Scientist: The target is dynein regulatory complex subunit 2: MGPKKKGKKSGKLSKMTEEERLAYEEQKNLAEEELKKKKEDMLTQFFKAKEERATKFNINKLNHQWRNIMREKQIQGTEEGPGNSESDIERIVDRKDATIKSLAKDLQEADEQYSMALRAHLQNVDGLIDQQKLRIQSLQQEYEEEMEVIHEEFDTERAIMIGPA

The starting design is an 82-residue minibinder: SDEEEFYREIINGLIKIIENQAKLLKKMIENGFDKELIRDLAELLELYIQFALFVMEFSGVYDERDYRKAKKLLKEVEEILS

Predicted complex (target, then binder):
Amino acid sequence: MGPKKKGKKSGKLSKMTEEERLAYEEQKNLAEEELKKKKEDMLTQFFKAKEERATKFNINKLNHQWRNIMREKQIQGTEEGPGNSESDIERIVDRKDATIKSLAKDLQEADEQYSMALRAHLQNVDGLIDQQKLRIQSLQQEYEEEMEVIHEEFDTERAIMIGPA
Amino acid sequence: SDEEEFYREIINGLIKIIENQAKLLKKMIENGFDKELIRDLAELLELYIQFALFVMEFSGVYDERDYRKAKKLLKEVEEILS
């Protein structure tokens, strides 16, 4: 009767399956880490570019030009009547000016809210990646322990076969 | 999934920003605003559109109609900047 191949064969197939699972999990974790890095680089580049371009765009200059343009257009529309008071024109310009101010304010508020939401999401992804790293380390330890057990079994069988001493 | 819902909210927020900036840019052009001021807003709008397209492509969570609208608008903004 040969060695007990059936029991060892079953144990090796189970360990080979576990090795394949560990390799799959490691590859999955590496892919997730690469994805996280791409997200971070993208957001870093976006926020840097946004700050540069937002600094160039002068909302105060926009509001000043808009008010002057609306004042000039209102004067043209009523110029045929002398005696339009400056306070009446100013009141009309103030009402029309609110549309541009509202759009500019919505832009600033939405941008701030959006940036905060993106930053919060990245912080949550960081936590998930750290947990995956710890899990991979634990699985690697288990694999190394199982391989040591296999190695000891083979050394024991080898010593029996050689018949030593 | 929570991640899918998060990207959908991000994309919808970006679309709102883009629509507001495009509306403002159009009003500035129609009313003869200073060319440098128009260009500065157009450059900012271009960046937001490019980012929205990137998030859509990266996440895969988007309406095809929104994607095509963003691509069309990017082309229009690039013409203003050229």

How does it sit?

Colleague: Its first helix lies along target L103, L107 and Y114, its second along target M42, F46 and F57. Between them, binder loop residue F33 nestles against target W66. All structures and outcomes here are computed predictions, unverified by measurement.

Scientist: The first candidate changes binder F to L at position 6 and F to Y at 51. F6 touches target H121; F51 touches target L43, F46, Y114 and L118. Is binding lower or higher?

Colleague: Neither; predicted binding is essentially the same, so the start remains the running best. L6 meets target N124, and Y51 keeps those partners except L118, suggesting a similar ring fits.

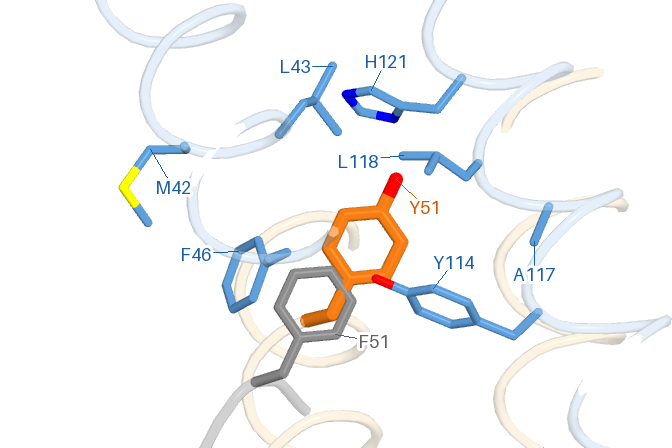
F to Y at 51, old side chain gray and new orange, with target F46, Y114 and L118 in blue. Only one of the repeated predictions is pictured each time, with dashes for its possible hydrogen bonds; the discussion ignores those that don't recur across predictions.

Scientist: Binder L37 touches target F57, K61 and L62; binder L41 also meets F57. With L to P at 37 and L to M at 41, would it hold more firmly?

Colleague: No, less firmly, by prediction. No reliable placement emerges; proline may disturb the second helix.

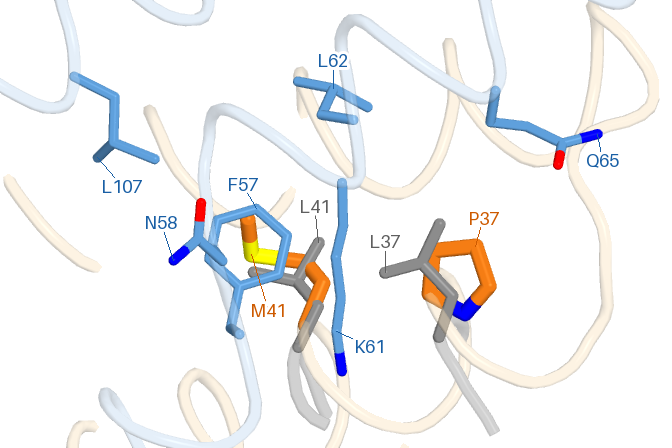
L to P at 37 and L to M at 41, beside target F57 and L62.

Scientist: Take Y to F at 7, L to A at 37, E to R at 43 and F to L at 51. The originals respectively hydrogen-bond to target K39, touch F57, pair with K56 and contact F46. Does this raise, lower or preserve binding?

Colleague: It greatly lowers predicted binding, leaving the pose uncertain. Smaller hydrophobic side chains and a positive charge near target lysine could both contribute.

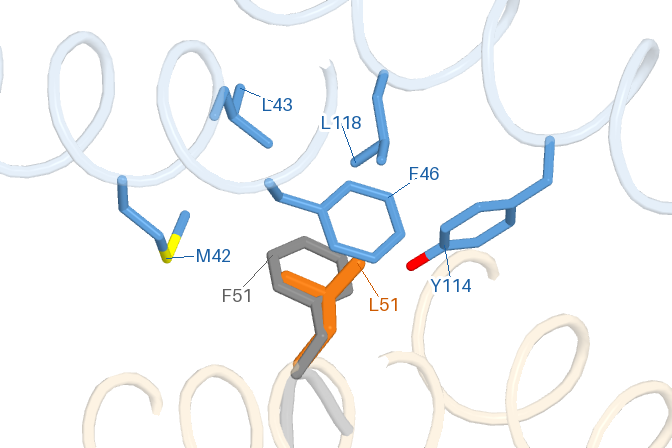
F to L at 51, overlaid on the earlier pose, near target F46 and Y114.

Scientist: Binder I10, L14 and F51 touch target Y114; binder L44 touches target R53 and A54. Would I to W at 10, L to M at 14, L to Y at 44 and F to M at 51 loosen its grip?

Colleague: Yes, the modelled grip loosens. New contacts are unresolved, but tryptophan and tyrosine may crowd sites that held smaller residues.

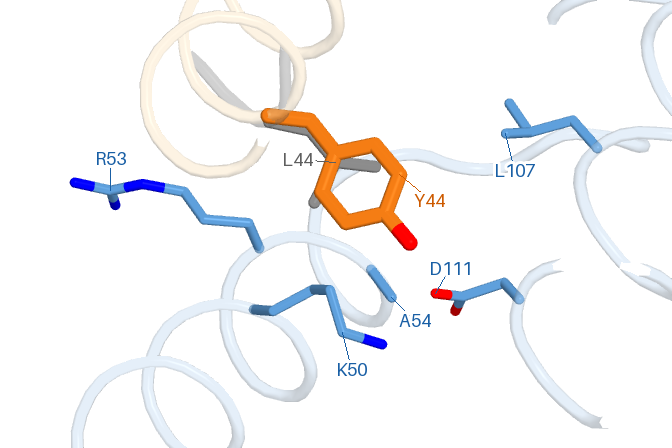
L to Y at 44, beside target R53 and A54.

Scientist: Binder L14 meets target Y114, and binder F58 meets target L35 and K39. Is binding lower or higher after L to F at 14 and F to N at 58?

Colleague: Predicted binding is about level, and neither mutation is kept. F14 still meets target Y114, while N58 only grazes K39, so the ring at 58 seems dispensable here.

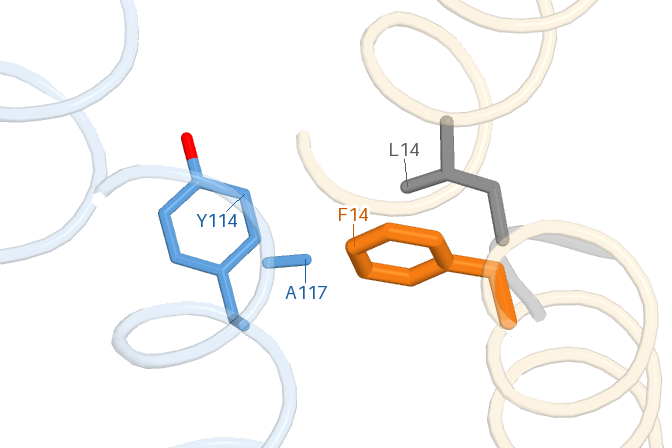
L to F at 14, beside target Y114 and A117.

Scientist: Binder Q21 rests on target L107, and binder L37 on target F57, K61 and L62. Would Q to N at 21 with L to K at 37 hold more firmly?

Colleague: No, the expected hold is far weaker, without a dependable pose. Lysine probably brings charge into a greasy patch, though shortening residue 21 may also matter.

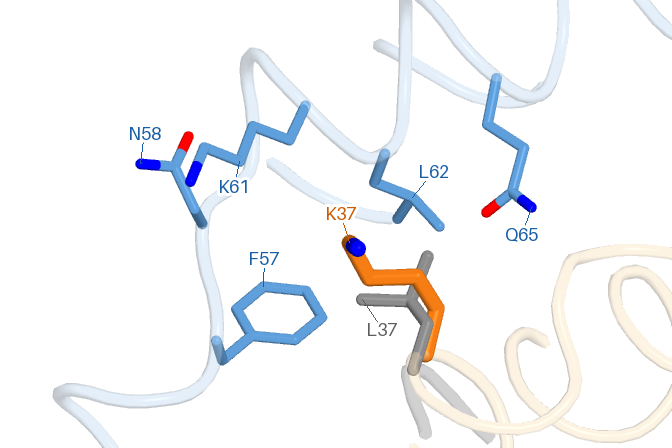
L to K at 37, near target F57, K61 and L62.

Scientist: Binder F33 contacts target L62, Q65, W66 and I69; binder D34 forms a salt bridge with target K61. What do F to K at 33 and D to Y at 34 do to binding?

Colleague: They sharply lower it in the prediction. The placement is uncertain, but losing the ring against that largely hydrophobic cluster is a plausible cause.

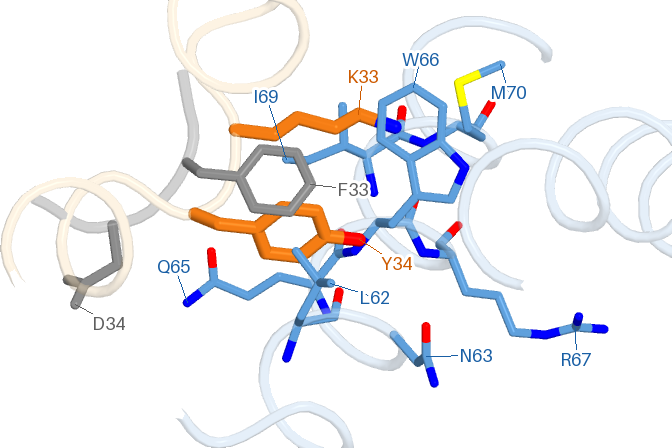
F to K at 33 and D to Y at 34, overlaid on the earlier pose, near target Q65 and W66.

Scientist: Consider F to A at 33, in that same cluster, and L to I at 47, where leucine touches target F46, A49, K50 and R53. Would the binder lose grip?

Colleague: Yes, its predicted grip loosens greatly, with no trustworthy arrangement. Alanine may leave a cavity, and isoleucine, branching nearer the backbone, may fit poorly.

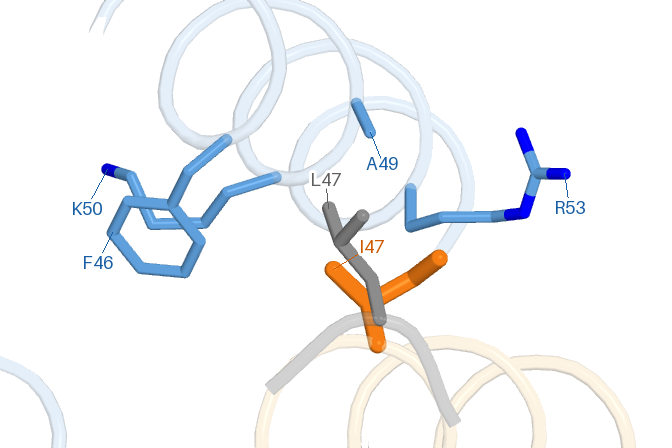
L to I at 47, among target F46, A49, K50 and R53.

Scientist: Binder D34 pairs with target K61, and binder F54 touches target M42. Is binding lower or higher after D to Y at 34 and F to L at 54?

Colleague: Higher, as modelled; this becomes the running best. Y34 loses the salt bridge but lies against target Q65, keeping a backbone hydrogen bond there. L54 retains target M42. Either mutation could improve the fit.

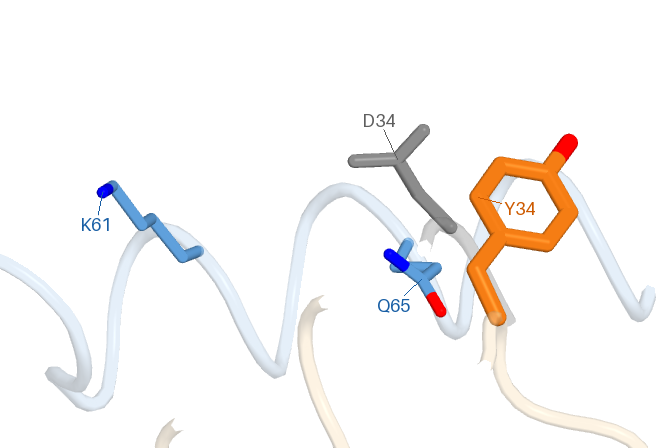
D to Y at 34, beside target K61 and Q65.

Scientist: Binder L37 now also touches target Q65, while binder E46 grazes target R53. Would L to I at 37 and E to F at 46 give a firmer hold?

Colleague: No, a much weaker computed hold, with contacts unresolved. Position 37 may need leucine's shape, or removing an acid near target R53 may hurt.

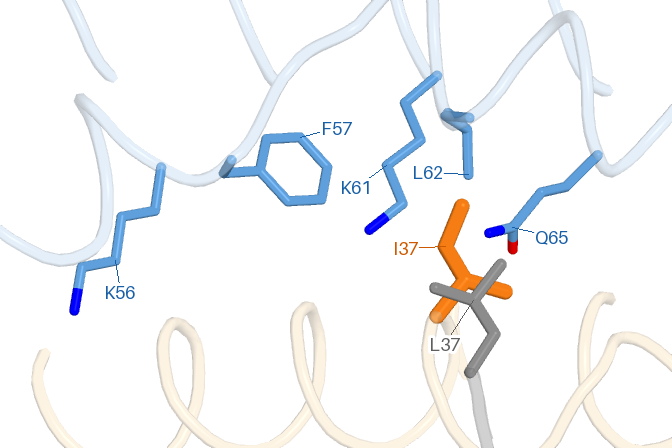
L to I at 37, near target F57, K61 and Q65.

Scientist: Binder N31 touches target W66; binder F51 touches target M42, L43 and F46. Do N to D at 31 and F to L at 51 raise, lower or preserve binding?

Colleague: They lower predicted binding substantially, and no clear pose results. Leucine may cover less hydrophobic surface, and aspartate may put charge against tryptophan.

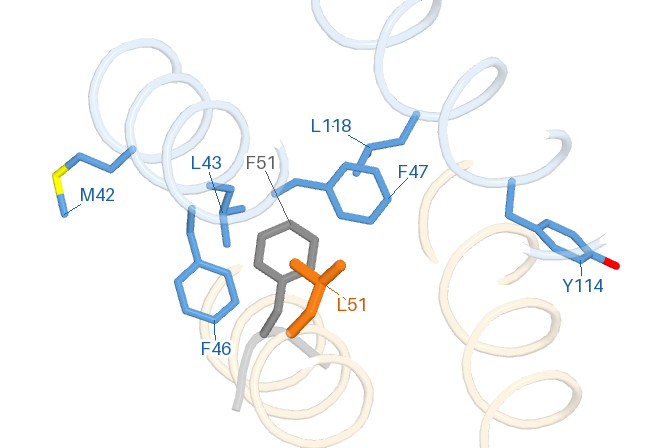
F to L at 51, beside target M42, L43 and F46.

Scientist: Take Y to F at 7, N to D at 31, L to K at 44 and V to A at 55. The originals respectively graze target K39, touch W66, brush R53 and F57, and contact M42. Would the grip loosen?

Colleague: Yes, the expected grip loosens considerably. Without a reliable pose, added charges and lost packing are only possible explanations.

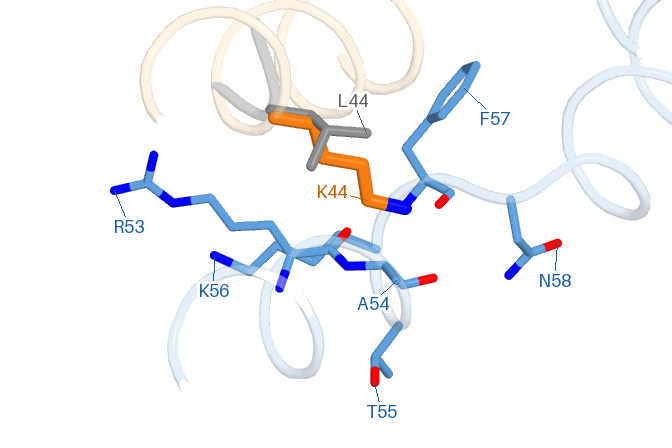
L to K at 44, overlaid on the earlier pose, near target R53 and F57.

Scientist: Binder F6 touches target H121; binder N20 hardly reaches target D106, L107 and A110. Is binding lower or higher after F to Q at 6 and N to I at 20?

Colleague: Predicted binding is higher, and both join the running best. Q6 hydrogen-bonds to target H121, while I20 settles against target L103, D106 and L107. The polar bond and extra hydrophobic packing may both help.

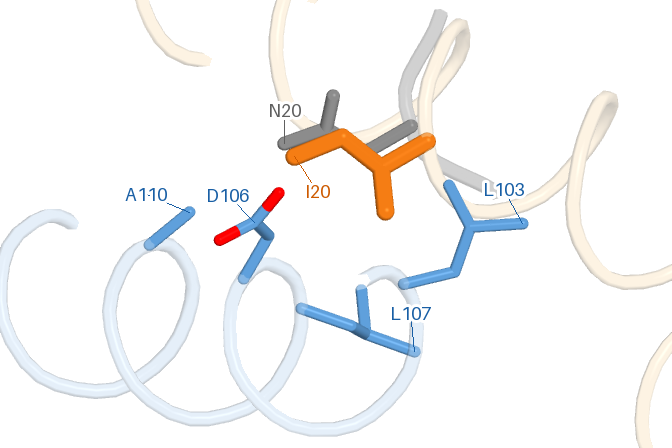
N to I at 20, beside target L103, D106 and L107.

Scientist: Binder K27 touches target T99, and binder Y34 target Q65; binder N12 and L45 have no consistent target partners. Would N to K at 12, K to A at 27, Y to D at 34 and L to I at 45 hold more firmly?

Colleague: Yes, more firmly by prediction, and all are carried forward. A27 skims target I100 and L103, the restored D34 keeps the backbone bond to target Q65, and K12 and I45 find no steady partners. These contacts don't explain the gain, but tyrosine at 34 appears unnecessary.

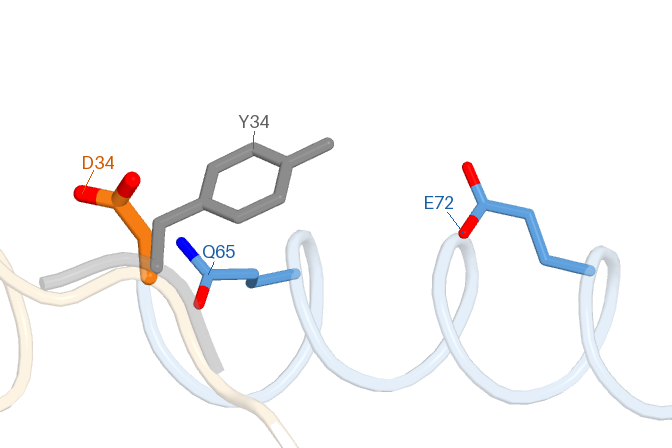
Y to D at 34, near target Q65 and E72.

Scientist: Binder L24 touches target L62 and L103; binder F58 touches target L35 and K39. How do L to Q at 24 and F to L at 58 affect binding?

Colleague: They lower computed binding greatly, leaving the placement unclear. Since asparagine at 58 seems tolerated, polar glutamine between two target leucines is the likelier cause.

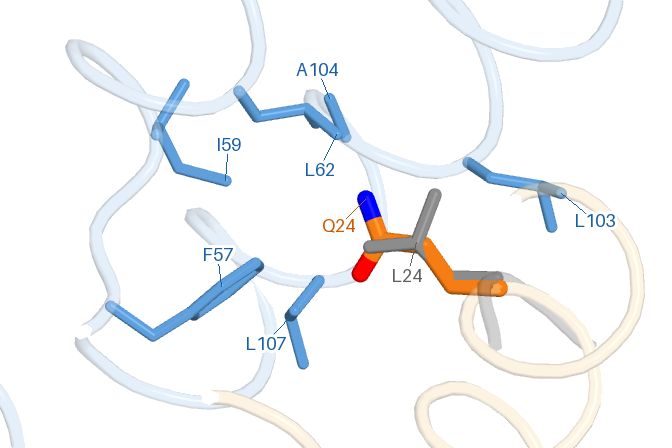
L to Q at 24, overlaid on the earlier pose, near target L62 and L103.

Scientist: Consider L to R at 37, D to I at 40, F to W at 51 and F to Y at 58. Their current target partners include F57, K56, F46 and L35, respectively. Would the binder lose grip?

Colleague: Yes, its modelled grip loosens greatly. I40 adds target F57, W51 reaches target Y114 and L118, and Y58 shifts to target M42. But R37 loses target F57 and only brushes K56, K61 and Q65. Lost packing and charge repulsion there may outweigh the additions.

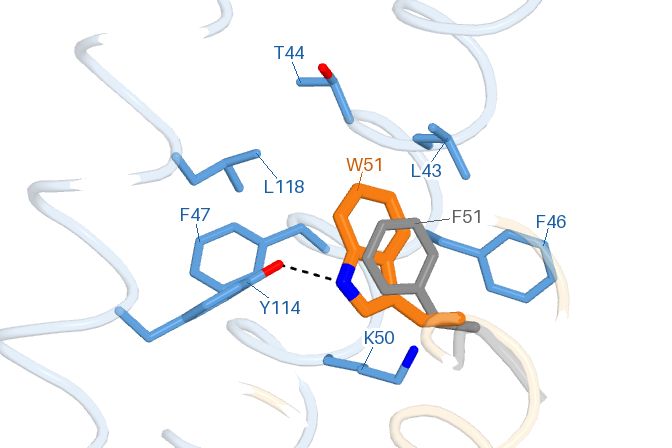
F to W at 51, among target F46, Y114 and L118.

Scientist: Which design is best overall?

Colleague: The one carrying Q6, K12, I20, A27, I45 and L54, predicted to bind far better than the start: SDEEEQYREIIKGLIKIIEIQAKLLKAMIENGFDKELIRDLAELIELYIQFALLVMEFSGVYDERDYRKAKKLLKEVEEILS

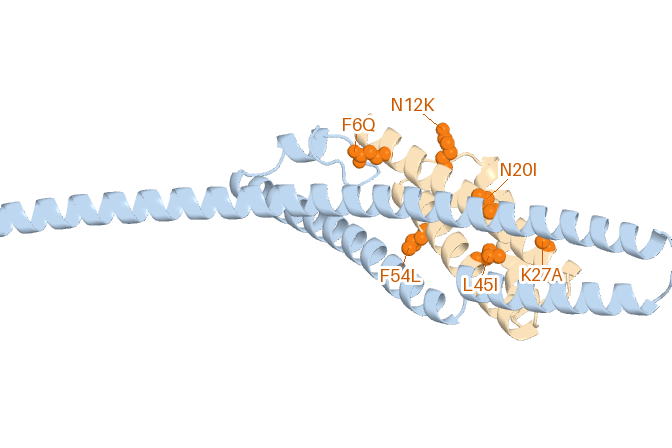
The final complex, target pale blue and binder pale orange, with side chains differing from the start as orange spheres.

Scientist: What does this target want from a binder?

Colleague: The predictions favor an extended hydrophobic face: binder F33 against target W66, leucines at binder 24, 37 and 47 against target L62, F57 and F46, and a phenylalanine-sized ring at binder 51. They also favor isoleucine at 20 together with hydrogen-bonding glutamine at 6, while binder 34 and 58 seem more permissive.

They disfavor candidates that shrink or charge 33, replace leucine at 37, make 24 polar or remove the ring at 51. Every candidate combines mutations, so these individual preferences remain inferences.